# Swapping residues in an antibody against an AraC-type domain

The target is an AraC-type arabinose-binding/dimerisation domain-containing protein.

Target sequence (residues unprefixed): MPRLIASPTVVQAAGNKPKRIEEFVGRVNTQTEGVSVARMKSPPGWIEPGQRPDFEEITVVLQGTVRVHHEAGVLEVPAGQAVITAPGEWVKYETPDGAEYIAICLPAFSPDTVHRDETP

Starting antibody Fv (heavy chain H:, light chain L:, each numbered sequentially): VH: EVQLVESGGGVVQPGGSLRLSCVASGFTISGYIMNWVRQAPGKGLEWVAFVTTSRGIAYYAESVRGRFTISRDDSKNTVFLQMDSLRPEDTAIYYCAKDSYQAGNYNSGDYFDHWGQGTLVTVSS VL: QSALTQPASVSGSPGQSITISCTGTTSDIELYNFVSWYQQHPGKAPKAIIFDVSKRPSGISNRFSGSKFGNTASLTISGLQAEDEADYYCAAAEIWGGLLFGGGTKVTVL

Predicted structure:
């Protein structure tokens, strides 16, 4: 039986500026552990601490550009493109000009599994 | 030393136009978000507009949307505010302000860390 | 759009501590830690004195401190001095961009 997700739950975002995270599927809105799916509206000048998550993350960019810092350099992901980051990979996300994107985590995002760098 | 110097203010009639400039020194504006903030005489601060870093995307307060245009020329280290269809309520000191955001630097905070001294715009009949 | 509410004025004597309140919505203040405070002397540009609720920019006296509780941010000036007489504005980062400023508080040193 198909199940309608009538509305997302807005959840707290990390980073230096207010970013809107709408979780449609995941640990908060649907008590789902196998995957999370969220729509991100990220303002210009947003950046978060680096992270080394236990989960795989797929980011599909709908508008703007997501900048992905990684150990070997920097990847720019414009609208119409996507990026996959593997579990245990160090990454740091940034949206210098703003972006709207879908983030999918496998297993579902958790504060306990994201492993963000210490904030000074 | 970081400096922001605004110019282009003056007296205009309602419906008129002015173009403000903000010249930066002590840093290059490329990579930074730049803002205009205004203050009507005897009143508080009101954010007007900002322009983003590399792609130069503009955002506006509702009170000025459709009448004002913010832009940047990184080769001249200058931010502009084109003000059209001016109204008496646009009378204010206009400040240029730098967002604290630095690319790649999570710890730069979220505030306006440098301000110019402002340029006065008076709209009167 | 909600406005941030500040008292119109606060006064104190030299050496006292004063506190300026800044009340907003849950999305302006309670949920996020992006409150900044600006000092403005007459005829001068604003100057940032607090960011991210409680952090001080380089060169700002530790007499200035910030905090929040619920939907209210607070600026405290300890050891009040004559040069602290100025207008003070709180600001909250908006989700859609820019800063939402409070109406300002005039501090008078008696």
């Amino acid at each position: 039986m198909p199940r309608l997700i009538a509305s997302p739950t807005v959840v707290q975002a990390a980073g230096n500026k207010p970013k809107r995270i709408e979780e449609f599927v995941g640990r908060v809105n649907t008590q789902t552990e196998g995957v999370s799916v969220a729509r991100m509206k990220s303002p210009p000048g947003w950046i978060e601490p680096g992270q080394r998550p236990d989960f795989e993350e797929i980011t599909v960019v709908l508008q703007g550009t997501v900048r992905v810092h990684h150990e070997a350099g920097v990847l720019e992901v414009p609208a119409g493109q996507a990026v996959i980051t593997a579990p245990g990979e160090w990454v740091k996300y940034e949206t210098p000009d703003g972006a709207e994107y879908i983030a999918i985590c496998l297993p579902a995002f958790s504060p306990d599994t994201v492993h963000r760098d210490e904030t000074p | 030393e970081v400096q922001l110097v605004e110019s282009g203010g003056g007296v205009v009639q309602p419906g008129g136009s002015l173009r403000l400039s903000c010249v930066a020194s002590g840093f290059t504006i490329s990579g930074y978000i730049m803002n205009w903030v205004r203050q009507a005489p005897g009143k508080g601060l009101e954010w007007v507009a900002f322009v983003t870093t590399s792609r130069g995307i503009a955002y506006y307060a509702e009170s000025v949307r459709g009448r004002f245009t913010i832009s940047r020329d990184d080769s001249k280290n200058t931010v502009f505010l084109q003000m059209d269809s001016l109204r008496p309520e646009d009378t204010a000191i206009y400040y240029c302000a730098k967002d604290s955001y630095q690319a790649g630097n999570y710890n730069s905070g979220d505030y306006f860390d440098h301000w110019g001294q402002g340029t006065l715009v008076t709209v009167s009949s | 759009q909600s406005a941030l509410t500040q008292p119109a004025s606060v006064s104190g004597s030299p050496g006292q501590s004063i506190t300026i309140s800044c009340t907003g919505t849950t999305s302006d203040i309670e949920l996020y830690n992006f409150v900044s405070w600006y000092q403005q002397h007459p005829g001068k540009a604003p100057k940032a004195i607090i960011f991210d609720v409680s952090k001080r920019p380089s060169g700002i006296s530790n007499r200035f401190s910030g905090s929040k509780f619920g939907n209210t941010a607070s600026l405290t000036i300890s050891g009040l001095q004559a040069e602290d007489e100025a207008d003070y504005y709180c600001a909250a980062a908006e989700i859609w961009g820019g800063l939402l400023f409070g109406g300002g508080t005039k501090v008078t040193v008696l």

All structures and binding effects here are model predictions, and experiments might show otherwise.

## Step 1

Problem: H:N105 in CDR-H3 grazes I47. What does swapping N to R at position H:105 do?

Solution: It is predicted to stabilize the complex, and this design becomes the parent. H:R105 still only grazes I47. H:I57 gains contact with D97, while H:T53 loses its hydrogen bonds there and H:Y101 leaves P96. These contacts do not explain the gain.

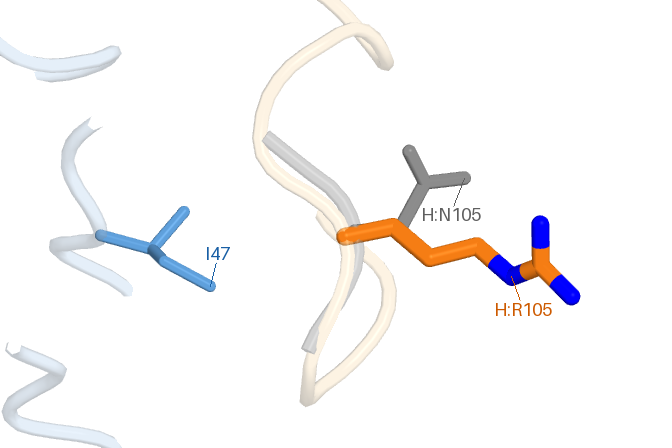
N to R at H:105 beside I47, with the old side chain gray, the new orange and target residues blue. In every panel, a dashed line is a polar contact in that particular model; the text goes by what most predictions agree on, which may be fewer bonds.

## Step 2

Problem: In CDR-H2, H:T52 and H:S54 hydrogen-bond to D97, and H:T52 also lies against P44. H:L31 is not involved, but L:L31 in CDR-L1 brushes Q12. What follows from T to R at H:52, S to K at H:54 and L to P at L:31?

Solution: The swaps are predicted to destabilize the complex greatly, leaving no reliable pose. Positive charges might suit D97, but these long side chains may not fit where short ones did.

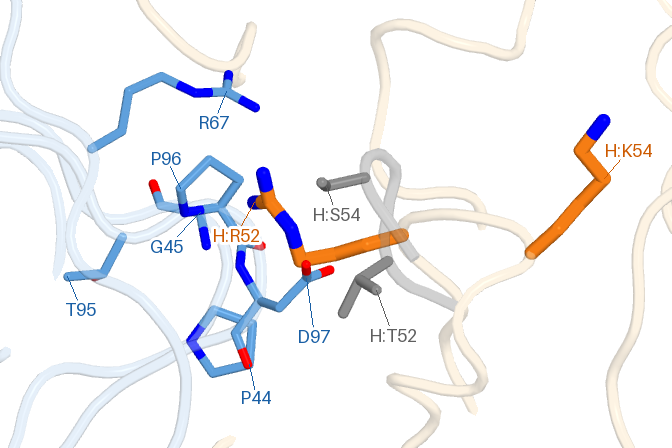
T to R at H:52 and S to K at H:54, overlaid on the parent's pose near P44, P96 and D97.

## Step 3

Problem: H:Y101 in CDR-H3 rests on G45 and I47 and hydrogen-bonds to E94. What if we combine Y to K at H:101 with T to Y at H:52, beside P44 and D97?

Solution: Severe destabilization is predicted, with no dependable pose. Lysine lacks tyrosine's flat packing surface, and a ring may crowd H:52. Either could be responsible.

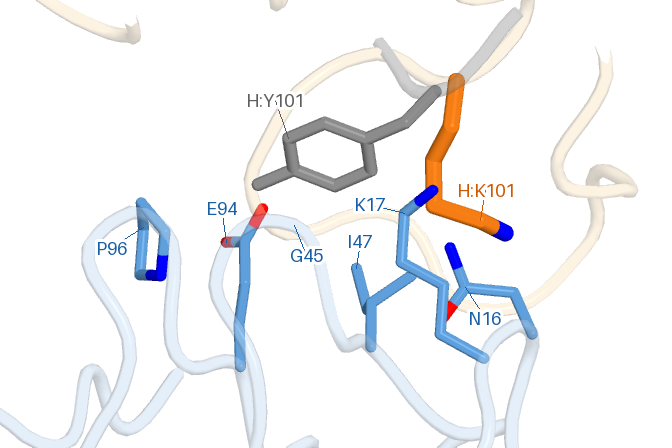
Y to K at H:101, overlaid on the parent's pose near G45, I47 and E94.

## Step 4

Problem: In CDR-H3, H:Y106 covers I47, E48, P49 and T119, and H:D110 forms a salt bridge with K17. How does Y to V at H:106 fare alongside D to Y at H:110 and T to K at H:52, the D97 contact?

Solution: The trio is predicted to destabilize the complex sharply, and the pose becomes uncertain. Valine probably cannot span tyrosine's patch, though all three swaps disturb contacts.

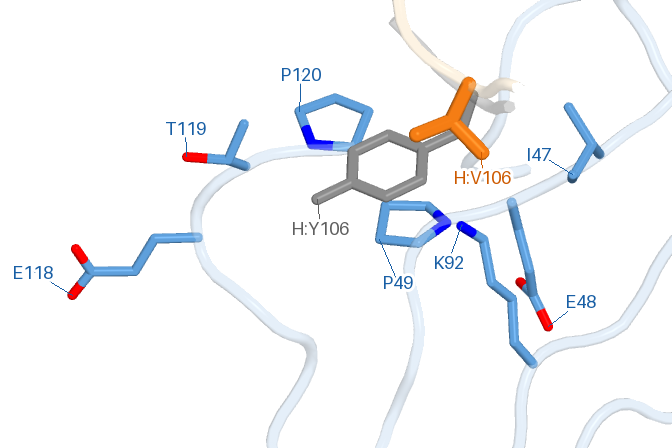
Y to V at H:106 near I47, E48, P49 and T119.

## Step 5

Problem: H:I33 in CDR-H1 touches P44, and H:R55 in CDR-H2 meets D97 through packing and a backbone hydrogen bond. What about I to V at H:33 with R to Q at H:55?

Solution: This pair is predicted to destabilize the complex. H:Q55 keeps both interactions, but H:V33 only skims G45, and L:W96 leaves K41. Lost nonpolar packing is a plausible cause.

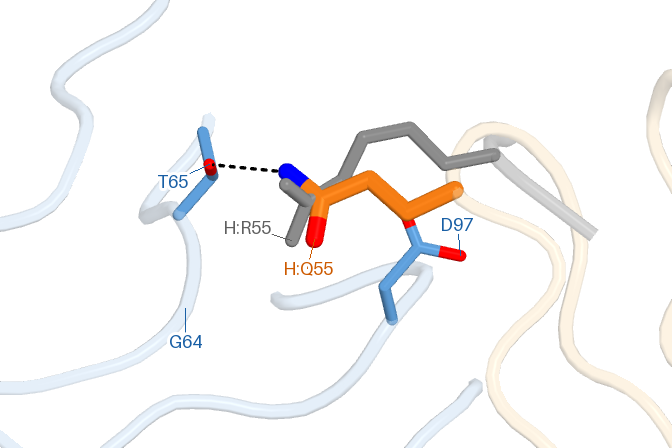
R to Q at H:55 near G64, T65 and D97.

## Step 6

Problem: H:A103 in CDR-H3 barely reaches R67 and E94, while H:Y106 spreads across I47 to P49 and T119. What happens with A to F at H:103 and Y to K at H:106?

Solution: The prediction is a strongly destabilized complex. H:F103 gains R67 and P96, but H:K106 merely brushes K92, and H:G104 loses its backbone hydrogen bond to K92. Losing tyrosine's broad footprint probably outweighs the new packing.

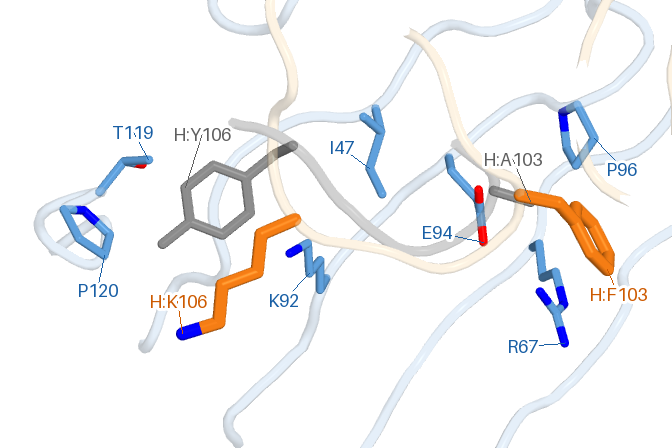
Y to K at H:106 and A to F at H:103 near I47, R67, K92 and P96.

## Step 7

Problem: H:Y101 hydrogen-bonds to E94, and L:Y32 in CDR-L1 leans on P18. What comes of Y to F at H:101 and Y to P at L:32?

Solution: Together they are predicted to destabilize the complex heavily, and no trustworthy pose emerges. Phenylalanine lacks the hydroxyl for E94, while proline may distort CDR-L1.

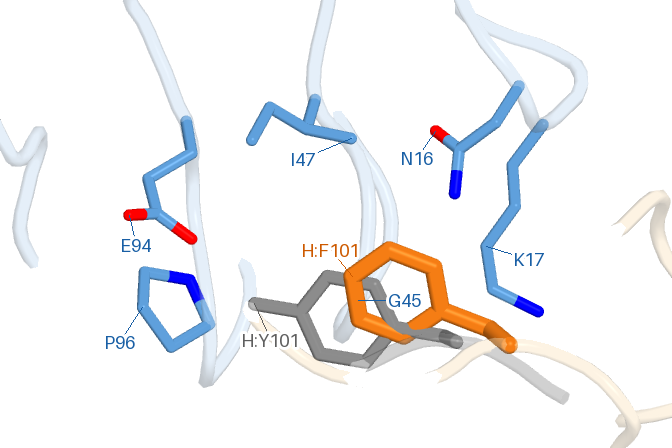
Y to F at H:101 near G45, I47 and E94.

## Step 8

Problem: In CDR-H2, H:F50 sits against P44 and H:R55 against D97. What do F to L at H:50 and R to H at H:55 bring?

Solution: They are predicted to stabilize the complex, giving a new parent. H:L50 retains P44. H:H55 keeps the backbone hydrogen bond to D97 and adds another, although H:S54 loses its own. Histidine may be better placed for that carboxylate, but the leucine could also contribute.

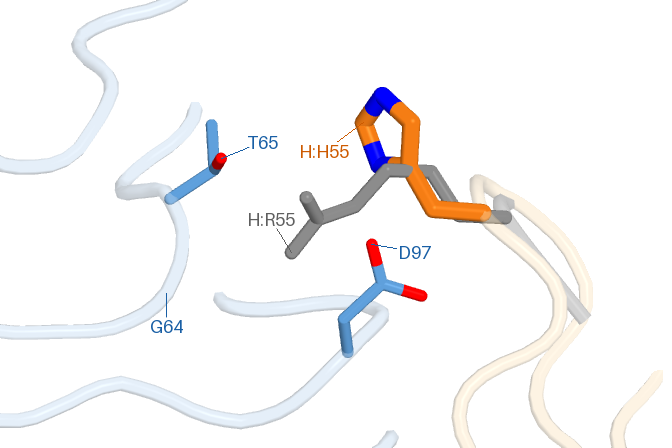
R to H at H:55 near G64, T65 and D97.

## Step 9

Problem: H:Y101 bonds to E94, H:D110 pairs with K17, and L:F34 in CDR-L1 lines N16 to P18. What results from Y to F at H:101, D to K at H:110 and F to L at L:34?

Solution: A large destabilization is predicted, without a credible pose. The E94-binding hydroxyl is gone again, lysine may repel K17, and leucine offers less surface. Their effects cannot be separated.

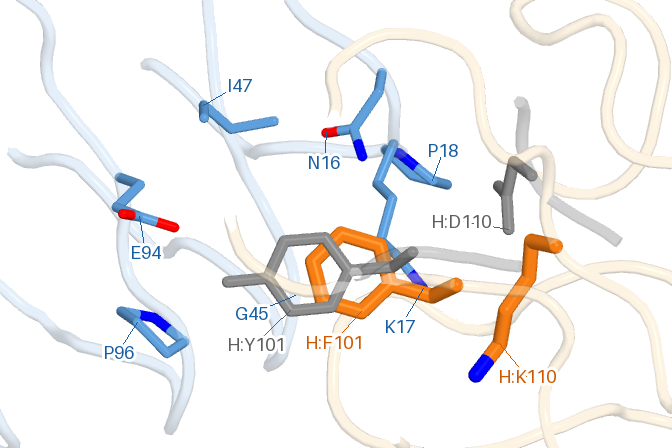
Y to F at H:101 and D to K at H:110 near K17, I47 and E94.

## Step 10

Problem: H:T52 bonds to D97, H:N107 in CDR-H3 skims T119 and P120, and L:F34 covers N16 to P18. What if we swap T to F at H:52, N to Y at H:107 and F to L at L:34?

Solution: The complex is predicted to be greatly destabilized. The pose shifts: H:F52 contacts P44 and D97 without a hydrogen bond, H:Y107 finds no stable partner, and L:L34 keeps only K17. H:L50 and H:I57 lose their former contacts, suggesting that bulk at H:52 displaces CDR-H2.

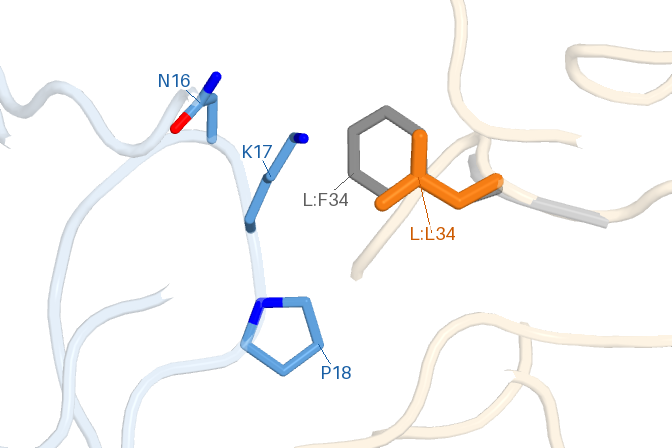
F to L at L:34 near N16, K17 and P18, with the parent overlaid on the new pose.

## Step 11

Problem: H:D99 in CDR-H3 forms a salt bridge with K17, while L:Y32 touches P18 and hydrogen-bonds to the K19 backbone. What do D to E at H:99 and Y to V at L:32 do?

Solution: Predicted stability is essentially unchanged, so the parent stays. H:E99 preserves the bridge, L:V32 loses steady contact, and H:D110 gains a backbone hydrogen bond with N16. The ring at L:32 seems dispensable, or its loss is offset.

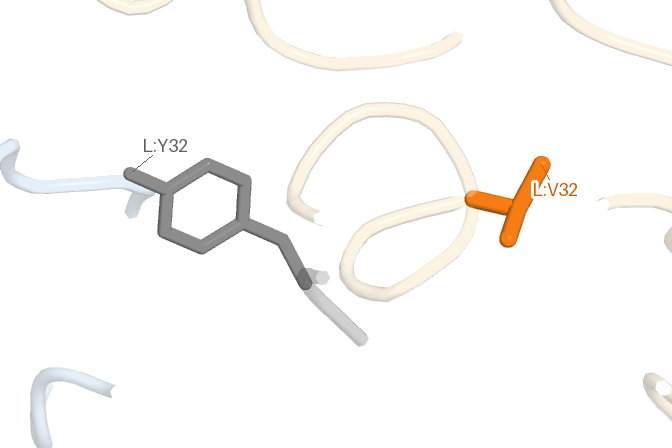
Y to V at L:32, with the parent overlaid on the new pose and no target residue close enough to draw.

## Step 12

Problem: H:T52 bonds to D97. H:Y59 in CDR-H2 touches P44 and bonds to the D97 backbone. H:Y106 now also reaches G15 and N16. How do T to I at H:52, Y to F at H:59 and Y to R at H:106 fare?

Solution: They are predicted to destabilize the complex severely. In a shifted pose, H:I52 rests on P44 and D97, H:F59 moves to K41, and H:R106 has no lasting contact. Removing two hydroxyls from D97 and the broad ring at H:106 likely loosens both loops.

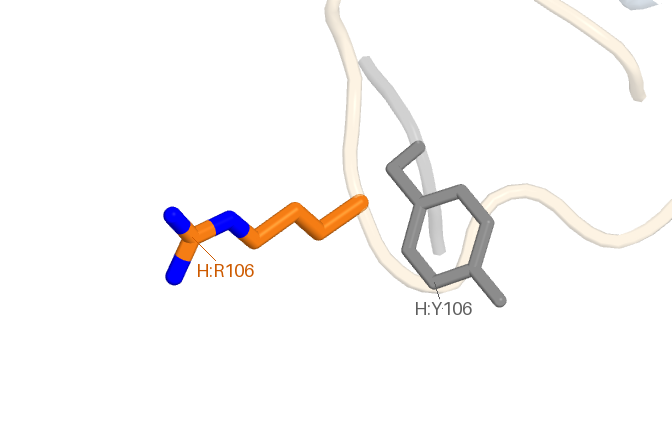
Y to R at H:106, with the parent overlaid on the new pose and no target residue within drawing range.

## Step 13

Problem: H:I57 in CDR-H2 lies against D97, and H:D110 pairs with K17. What follows from I to T at H:57 and D to K at H:110?

Solution: Destabilization of the complex is predicted. H:T57 barely reaches D97, although H:S54 regains its hydrogen bond there. H:K110 contacts N16 and K17 with no salt bridge. Reduced packing and adjacent positive charges may both cost stability.

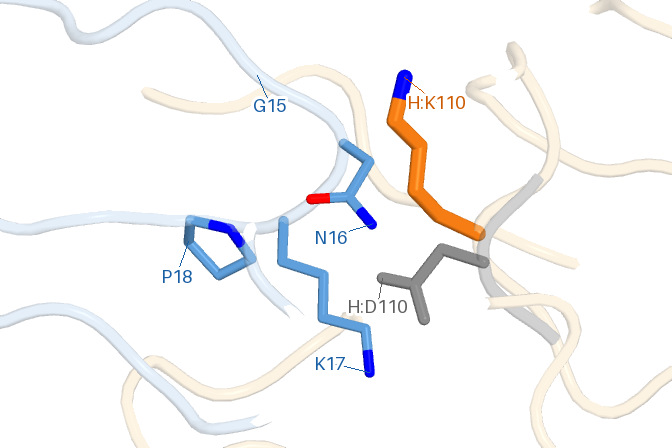
D to K at H:110 near N16 and K17.

## Step 14

Problem: H:A103 grazes R67 and E94, H:D110 pairs with K17, and L:I95 in CDR-L3 touches P18. What happens with A to L at H:103, D to A at H:110 and I to V at L:95?

Solution: These swaps are predicted to stabilize the complex and are kept. H:L103 packs against R67 and P96, L:V95 touches P18 and K41, and H:S54 gains P96. H:A110 still contacts K17, which retains H:D99 as its charge partner. Added packing probably compensates for the lost bridge, though no swap is isolated.

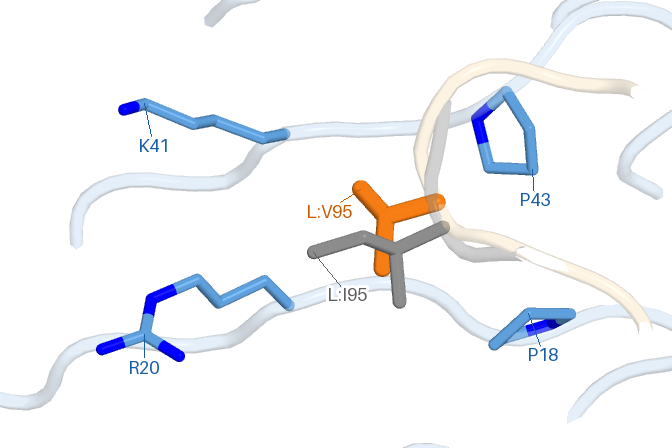
I to V at L:95 near P18 and K41.

## What the predictions favor

The best design combines steps 1, 8 and 14 and is predicted to form a far more stable complex than the starting antibody.

Final sequence: VH: EVQLVESGGGVVQPGGSLRLSCVASGFTISGYIMNWVRQAPGKGLEWVALVTTSHGIAYYAESVRGRFTISRDDSKNTVFLQMDSLRPEDTAIYYCAKDSYQLGRYNSGAYFDHWGQGTLVTVSS VL: QSALTQPASVSGSPGQSITISCTGTTSDIELYNFVSWYQQHPGKAPKAIIFDVSKRPSGISNRFSGSKFGNTASLTISGLQAEDEADYYCAAAEVWGGLLFGGGTKVTVL

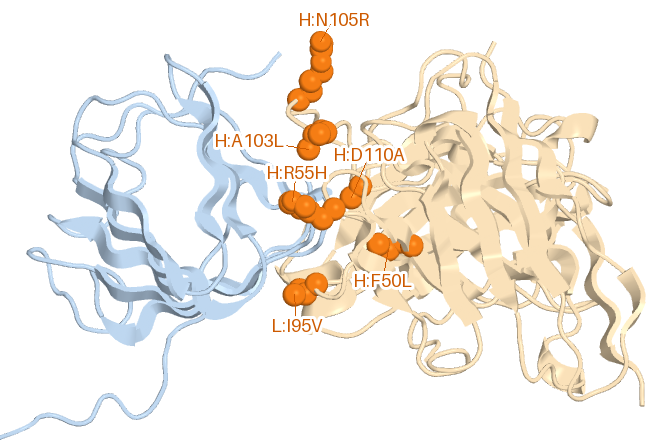
The final complex, with the target pale blue, the antibody pale orange and changed side chains as orange spheres.

Most swaps came in groups, so preferences at single positions are inferences. Around D97, the predictions favor small, polar H:T52 and hydrogen-bonding H:H55 and H:Y59, with H:I57 packing alongside. P44 suits nonpolar H:I33 and H:L50.

In CDR-H3, they favor tyrosines at H:101, for G45, I47 and E94, and at H:106, for the broad patch around I47 to P49. Leucine at H:103 reaches R67 and P96, and H:R105 helps for unclear reasons. K17 suits an acid at H:99, while alanine suffices at H:110. Nonpolar L:F34 and L:V95 cover P18.

The combinations to avoid enlarge H:52, replace either of those CDR-H3 tyrosines, put proline in CDR-L1 or place lysine at H:110 beside K17.